# Fitting a minibinder to a bacterial zinc peptidase

The surface in question, on a bacterial zinc-dependent peptidase, combines an exposed β-strand, a neighboring histidine-bearing helix, and surrounding patches of charged and aromatic side chains. A 64-residue minibinder covers it with a strand, a helix and loops. All structures and effects here are computed, by comparing predicted interfaces, and none is measured.

Target sequence: MLTEENKICVYLIGEKDSTLVKDQLPGLESIFNRKIKVDKLEMDLNFAYHPRREQYHSSAILEKLKTMKSKECERLLAIVGVDLYVPELNFVFGEADFQTKVAVVSITRLGQEFYGLPENKLLFLERVKKEVVHELGHTYGLPHCPDPGCVMHFSNSLRDTDLKSYFFCVNCKKKLKLKDR

Starting binder: MREGLYRHGVRRPTPEERERIRALARELKDRPPDERRRLIAENRELLANIGDPDDPELRYPALV

Here is the predicted structure of the unmutated complex.
Amino acid sequence: MLTEENKICVYLIGEKDSTLVKDQLPGLESIFNRKIKVDKLEMDLNFAYHPRREQYHSSAILEKLKTMKSKECERLLAIVGVDLYVPELNFVFGEADFQTKVAVVSITRLGQEFYGLPENKLLFLERVKKEVVHELGHTYGLPHCPDPGCVMHFSNSLRDTDLKSYFFCVNCKKKLKLKDR
Amino acid sequence: MREGLYRHGVRRPTPEERERIRALARELKDRPPDERRRLIAENRELLANIGDPDDPELRYPALV
Repeated sequence: MLTEENKICVYLIGEKDSTLVKDQLPGLESIFNRKIKVDKLEMDLNFAYHPRREQYHSSAILEKLKTMKSKECERLLAIVGVDLYVPELNFVFGEADFQTKVAVVSITRLGQEFYGLPENKLLFLERVKKEVVHELGHTYGLPHCPDPGCVMHFSNSLRDTDLKSYFFCVNCKKKLKLKDR
Repeated sequence: MREGLYRHGVRRPTPEERERIRALARELKDRPPDERRRLIAENRELLANIGDPDDPELRYPALV
């Protein structure tokens, strides 16, 4: 029996800058030694909406993504243009499930314009790459890293994100190679 | 919460942070655009912990 193709599938759900994001994601293939396939997807997220918070429950979105994961996708990551939450936090940049190999990333708070600041597309795209690599790292079982320069470092603010790179540190790279199986 | 879930996000604000956010929100309401931008940039980390998610008046973007 042929084995399933090992690729990372990324869905852009309602993302307004989808062409710019789509162009940046194949550059991440060498980090994971995997092909990255990026497609746009129209999906109604109202099932996850919390009216009082005006946010979307990221765990509910993950459960939906689990049902959509095809055989060709070793991992599935959705990029959404809506603000995400879990009850314990003010908001989340993303959430990942190691067991099901699905993740979700919100770009809503990564743009300067969300904060009333002048647009900066380069900074936005760097932040998107960092969050995408971070959540994909979790789907490989990597925990948060204490090294503030590592993409796996926990960001409790955008400043933390801006200080780290989108690369794994040496220790996380070693862990990733052991978990690649 | 089941094993293998990883959350990456910003904690809820402390009472002190809520007070500072409220003070900043009052200041921002009447400021011209250039000054508003400067204040936002100076307070980026505080604004990243914006609001009380259970209080619509303290939730970003209501703060700005």

Each mutant is built on the working design, the best one up to that point, and compared with it.

## G9S/R37Q/R59Q

Against the target, G9S/R37Q/R59Q is predicted to perform far worse than the working design. It yields no reliable bound structure, so only the old contacts offer clues. Binder Gly9 skims target residues including Phe91 and Phe154, where serine may not fit. Binder Arg37 rests on target Leu117, and binder Arg59 forms a salt bridge with target Glu54 that neutral glutamine cannot reproduce.

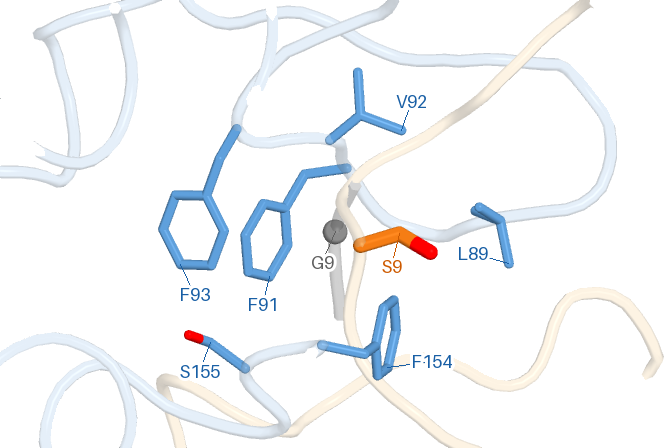
G9S near target Phe91, Phe93 and Phe154, with the old side chain gray, the new one orange and target residues blue. Here and below, any dashes link polar atoms that lie close in one sampled model; the discussion ignores those that don't recur across predictions.

## R37K/R44K

R37K/R44K is expected to leave the binder holding the target about as tightly, and is not adopted. Both changes preserve positive charge. Binder Lys37 gives up arginine's contacts with target Leu117 and Pro118, while Lys44 no longer sits close to the like-charged target Arg127. Binder Ala48 gains contacts with target Arg109 and Tyr115, so gains and losses may cancel.

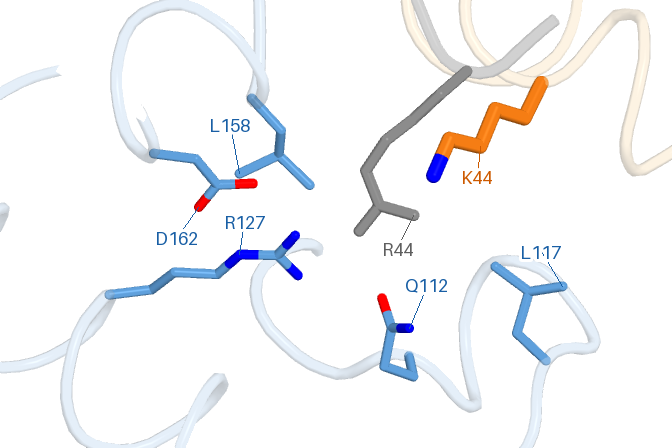
R44K with target Leu117, Arg127 and Asp162.

## D54E/R59L

D54E/R59L is set against the working design, and its predicted binding is inferior, with no dependable placement on the target. Binder Asp54 had a backbone hydrogen bond to target Arg52. Leucine at binder position 59 cannot pair with target Glu54 as arginine does, a plausible cost.

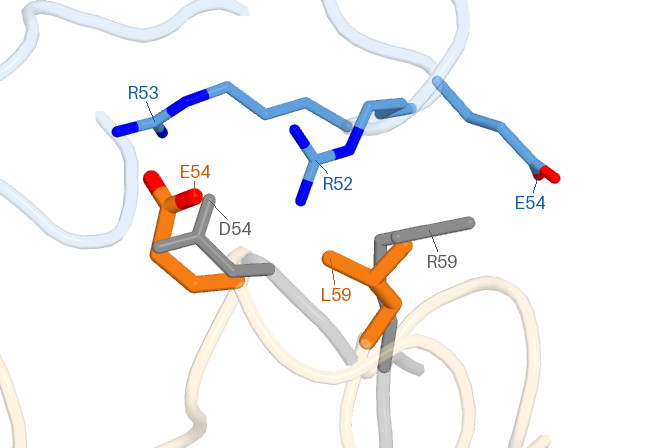
R59L and D54E beside target Arg52, Arg53 and Glu54.

## Y6L/I40L/D54N/R59K

Y6L/I40L/D54N/R59K performs far worse in the prediction, and its docking is uncertain. Originally, binder Tyr6 lies against target His138 and Pro143, and binder Ile40 against target Tyr115 and Leu117. Lys59 keeps the charge but lacks arginine's broad hydrogen-bonding tip, while Asn54 drops a negative charge. Any of these could matter.

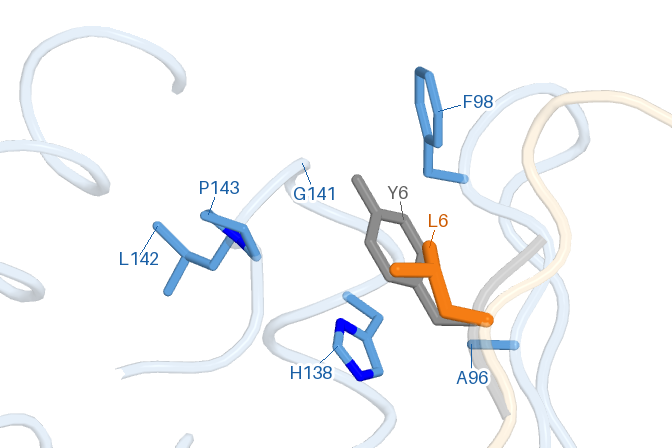
Y6L near target Ala96, His138 and Pro143.

## L46F/I50Y/Y60L

L46F/I50Y/Y60L is predicted to tighten binding, and becomes the working design. The contacts do little to explain why. Binder Phe46 makes no lasting target contact, Tyr50 loses a backbone hydrogen bond to target Asn90, and Leu60 keeps target Phe114 but lets go of Tyr115. One possible benefit is indirect: binder Ala48 now hydrogen-bonds through its backbone to target Arg109 and leans on Tyr115.

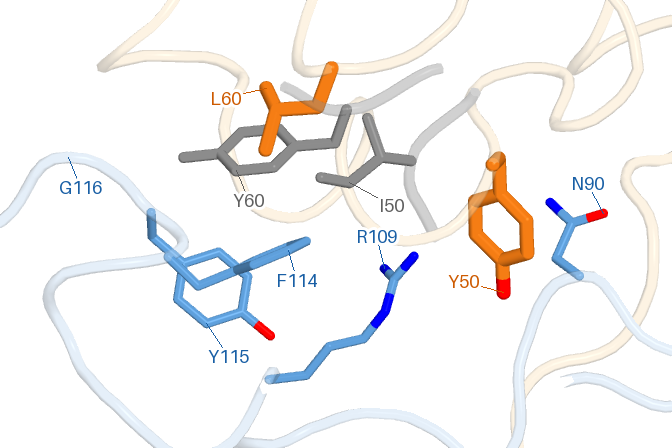
Y60L and I50Y with target Asn90, Phe114 and Tyr115.

## R12V/P13E/Y50F

The computed binding of R12V/P13E/Y50F is far inferior, and the complex cannot be modelled reliably. Binder Arg12, though near the like-charged target Arg53, had hydrogen-bonded to the target's Pro87 backbone and lain along Glu88 and Leu89. Valine lacks that reach. Binder Pro13 and Tyr50 only grazed target Asn90, though proline may help by stiffening its loop.

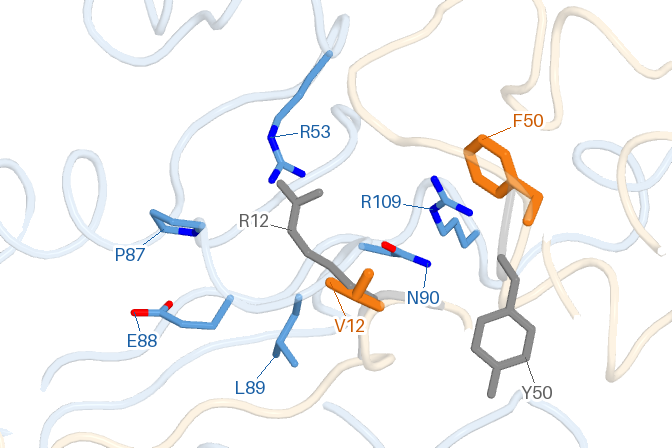
R12V and Y50F near target Pro87, Glu88, Leu89 and Asn90.

## R12E/P13A/E45K

R12E/P13A/E45K is predicted to perform far worse, with no trustworthy binding position. Glutamate at binder position 12 might seem to suit target Arg53, but it would also be near target Glu88 and cannot donate arginine's hydrogen bond. Binder Pro13's rigidity goes too, and Lys45 reverses a charge that paired with target Arg159.

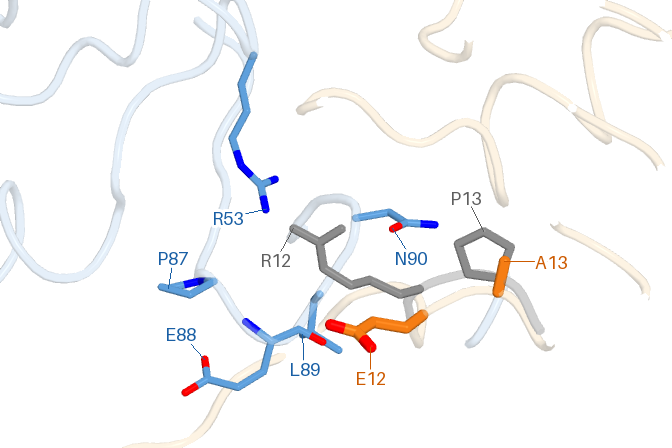
R12E and P13A with target Arg53, Pro87 and Glu88.

## R7K/E45Y/N49D/L60Y

R7K/E45Y/N49D/L60Y is predicted to bind more tightly, and all four changes carry forward. Binder Tyr45 trades the salt bridge with target Arg159 for contact with target Tyr115, and the restored binder Tyr60 adds a hydrogen bond to the backbone of target Phe114. Aromatic rings plausibly suit this aromatic patch, though neither change is tested alone.

Binder Lys7 retains the salt bridge to target Glu88, giving up the one to Glu95 and a hydrogen bond to Ser59. Binder Asp49 preserves the backbone bond to target Asn90.

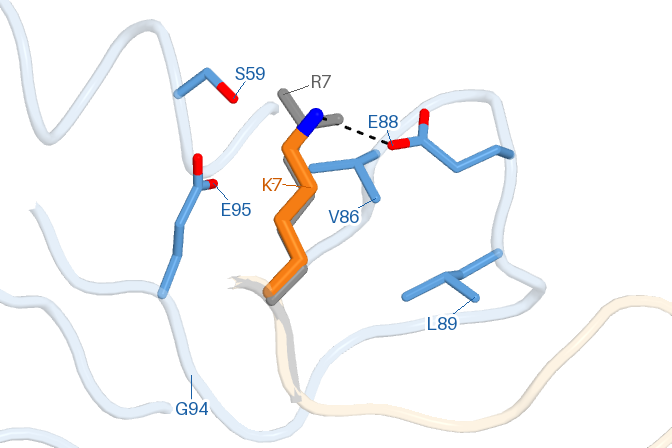
R7K among target Ser59, Val86, Glu88 and Glu95.

## E3K/G4P/R11E/Y60H

E3K/G4P/R11E/Y60H proves far inferior in predicted binding. Binder Gly4 had a backbone hydrogen bond with target Phe98, which disappears with Pro4. Proline has no amide hydrogen and restricts backbone shape, making it a reasonable suspect. Binder Lys3 also loses a backbone bond, to target Gln99, and His60 only brushes target Phe114. Binder Glu11 keeps its backbone bond to target Asn156 but packs less against it.

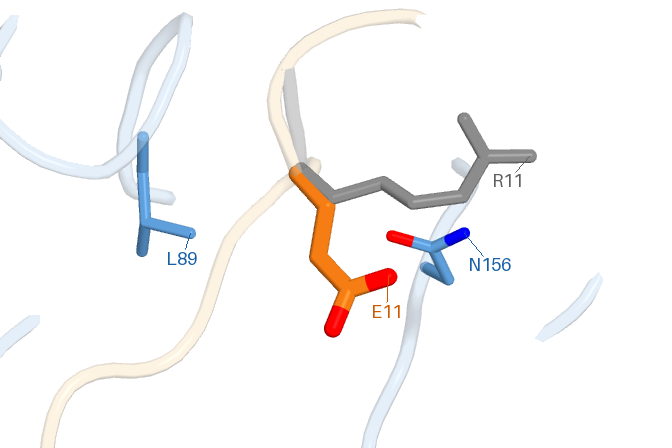
R11E beside target Leu89 and Asn156.

## Y50F/P53E

Y50F/P53E is predicted to perform better, and takes over as the working design. Binder Pro53 simply rested against target Arg53 and Asn90. Glutamate there forms a salt bridge with target Arg109, touches Gln55 and makes a backbone hydrogen bond to Asn90, which may outweigh the nearby negative charge of target Asp83. Binder Phe50 remains at the fringe of the interface. The contacts thus point toward P53E, although the changes come together.

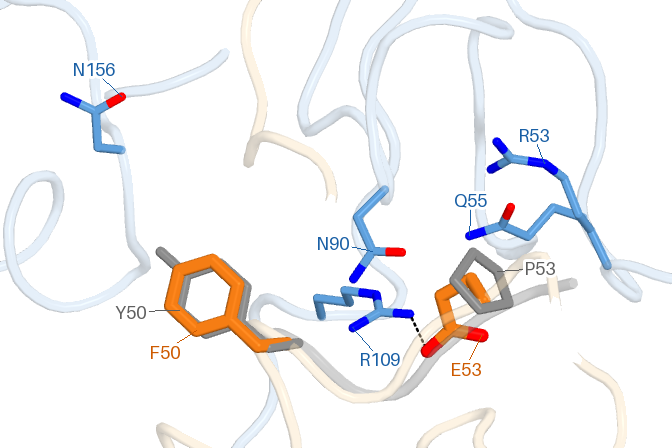
P53E and Y50F with target Gln55, Asn90 and Arg109.

## L5I/F50L

L5I/F50L is expected to loosen binding. Binder Ile5 keeps leucine's contact with target Asp97 and adds Glu95, while Leu50 grazes target Asn90 just as phenylalanine did. Binder Arg59 shifts its contacts from target Arg53 toward Arg52. None of this clearly accounts for the loss.

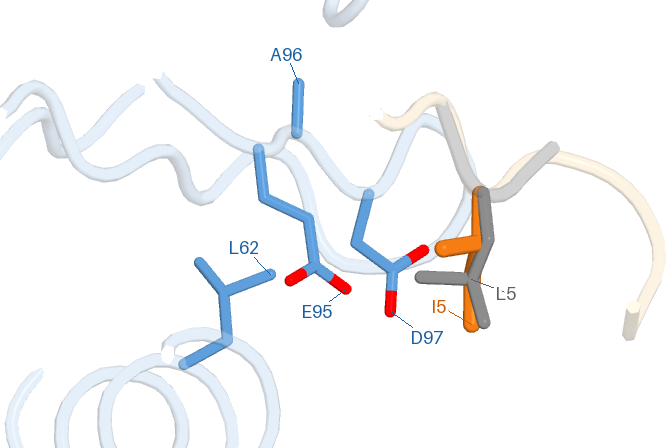
L5I near target Glu95, Ala96 and Asp97.

## A23R/Y45L/D49P/E53P

Predicted binding for A23R/Y45L/D49P/E53P is far inferior. Returning binder position 53 to proline removes the salt bridge with target Arg109 and a backbone bond to Asn90. Binder Leu45 meets target Arg159 instead of Tyr115, and binder Arg44 loses Tyr115 as well, suggesting a weaker hold on that patch. Binder Pro49 keeps its backbone bond to target Asn90, and Arg23 stays off the interface.

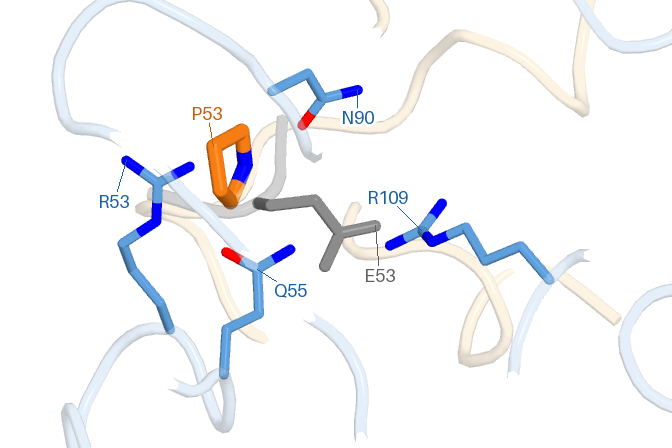
E53P with target Arg53, Asn90 and Arg109.

## Y6L/R11L/R44Y/Y45F

Y6L/R11L/R44Y/Y45F performs far worse in the model. Binder Leu6 retains tyrosine's contacts with target Ala96 and His138, and Leu11 gains contacts with target Leu89 and Asn156. The visible damage is on the binder's helix. Tyr44 loses arginine's hydrogen bond to the target Tyr115 backbone, along with its packing there, and Phe45 leaves Tyr115 too. Adding aromatic rings is apparently not enough.

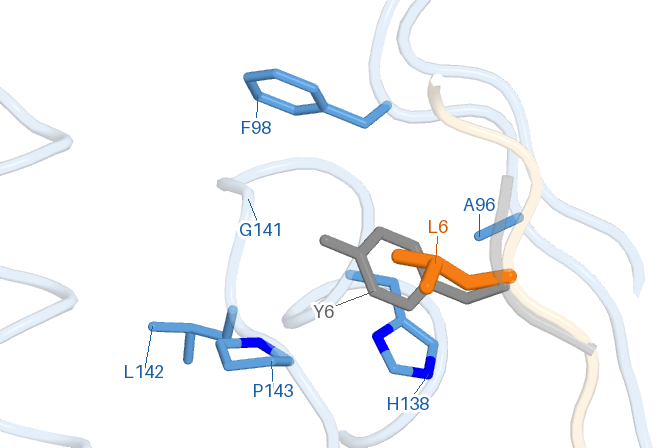
Y6L beside target Ala96, Phe98 and His138.

## E3F/P13V/E53A

E3F/P13V/E53A is expected to bind far less tightly. Binder Ala53 keeps the backbone bond to target Asn90 but loses the Arg109 salt bridge and the Gln55 contact, which again suggests that the glutamate side chain is useful. Binder Val13 loses proline's slight touch on target Asn90 and may loosen the loop. Binder Phe3 gains a backbone bond to target Gln99, without rescuing the mutant.

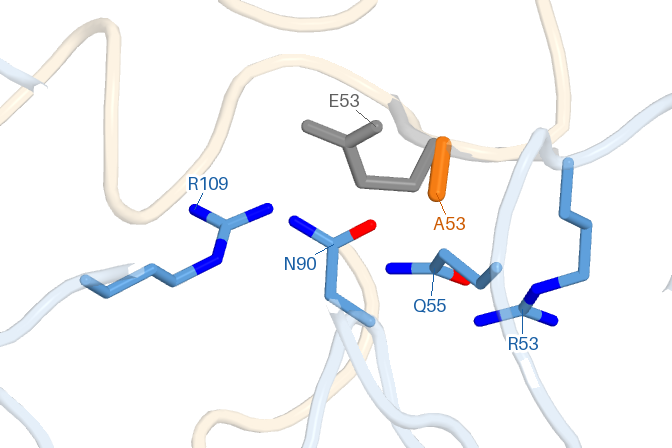
E53A near target Gln55, Asn90 and Arg109.

## H8M/P13V/Y45W

H8M/P13V/Y45W comes out far inferior in predicted binding, with no well-defined complex. Binder His8 had nestled against target His134 and Phe154 while hydrogen-bonding to Glu131 and the Ser155 backbone. Methionine offers neither the ring nor those polar groups. The mutant also removes binder Pro13 and puts a bulkier ring where Tyr45 met target Tyr115, so the cause stays open.

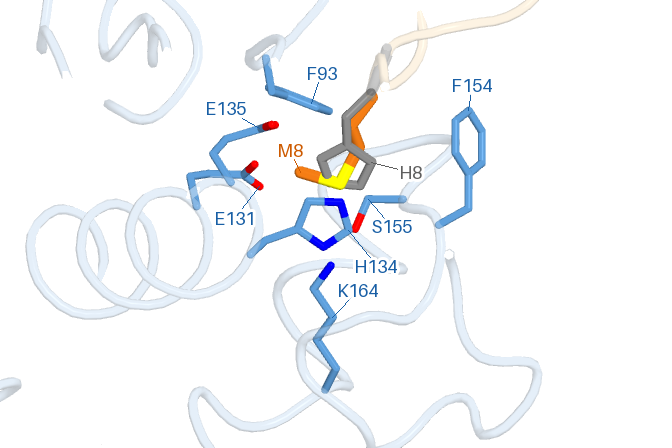
H8M among target Glu131, His134, Phe154 and Ser155.

## What this target wants

The best design is the one reached with Y50F/P53E. It has a confidently modelled interface and is predicted to bind far better than the start, from which it differs by R7K/E45Y/L46F/N49D/I50F/P53E.

Final binder: MREGLYKHGVRRPTPEERERIRALARELKDRPPDERRRLIAENRYFLADFGDEDDPELRYPALV

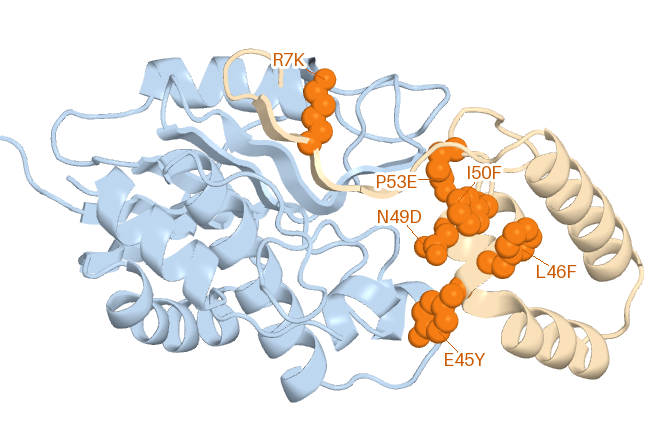
The final complex, with the target pale blue, the binder pale orange and side chains that differ from the start as orange spheres.

The predictions favor a binder whose Gly4, Tyr6, His8 and Val10 pair backbone to backbone with the target between Asn90 and Phe98. Along that stretch, they favor a positive side chain at position 7 for target Glu88, histidine at 8 for target Glu131, glycine at 9, and the Arg12–Pro13 pair just beyond.

Elsewhere, they favor binder Arg44, Tyr45 and Ala48 around target Tyr115, and a sizeable side chain at 60, tyrosine or leucine, for target Phe114. Complementary charges complete the fit, with binder Glu53 facing target Arg109 and binder Arg59 facing target Glu54.

The models argue against proline at binder position 4, against replacing Arg12, Pro13 or Arg59, and against giving up the Tyr115 contacts or the Arg109 salt bridge. Since every mutant combines changes, these preferences remain inferences about individual positions.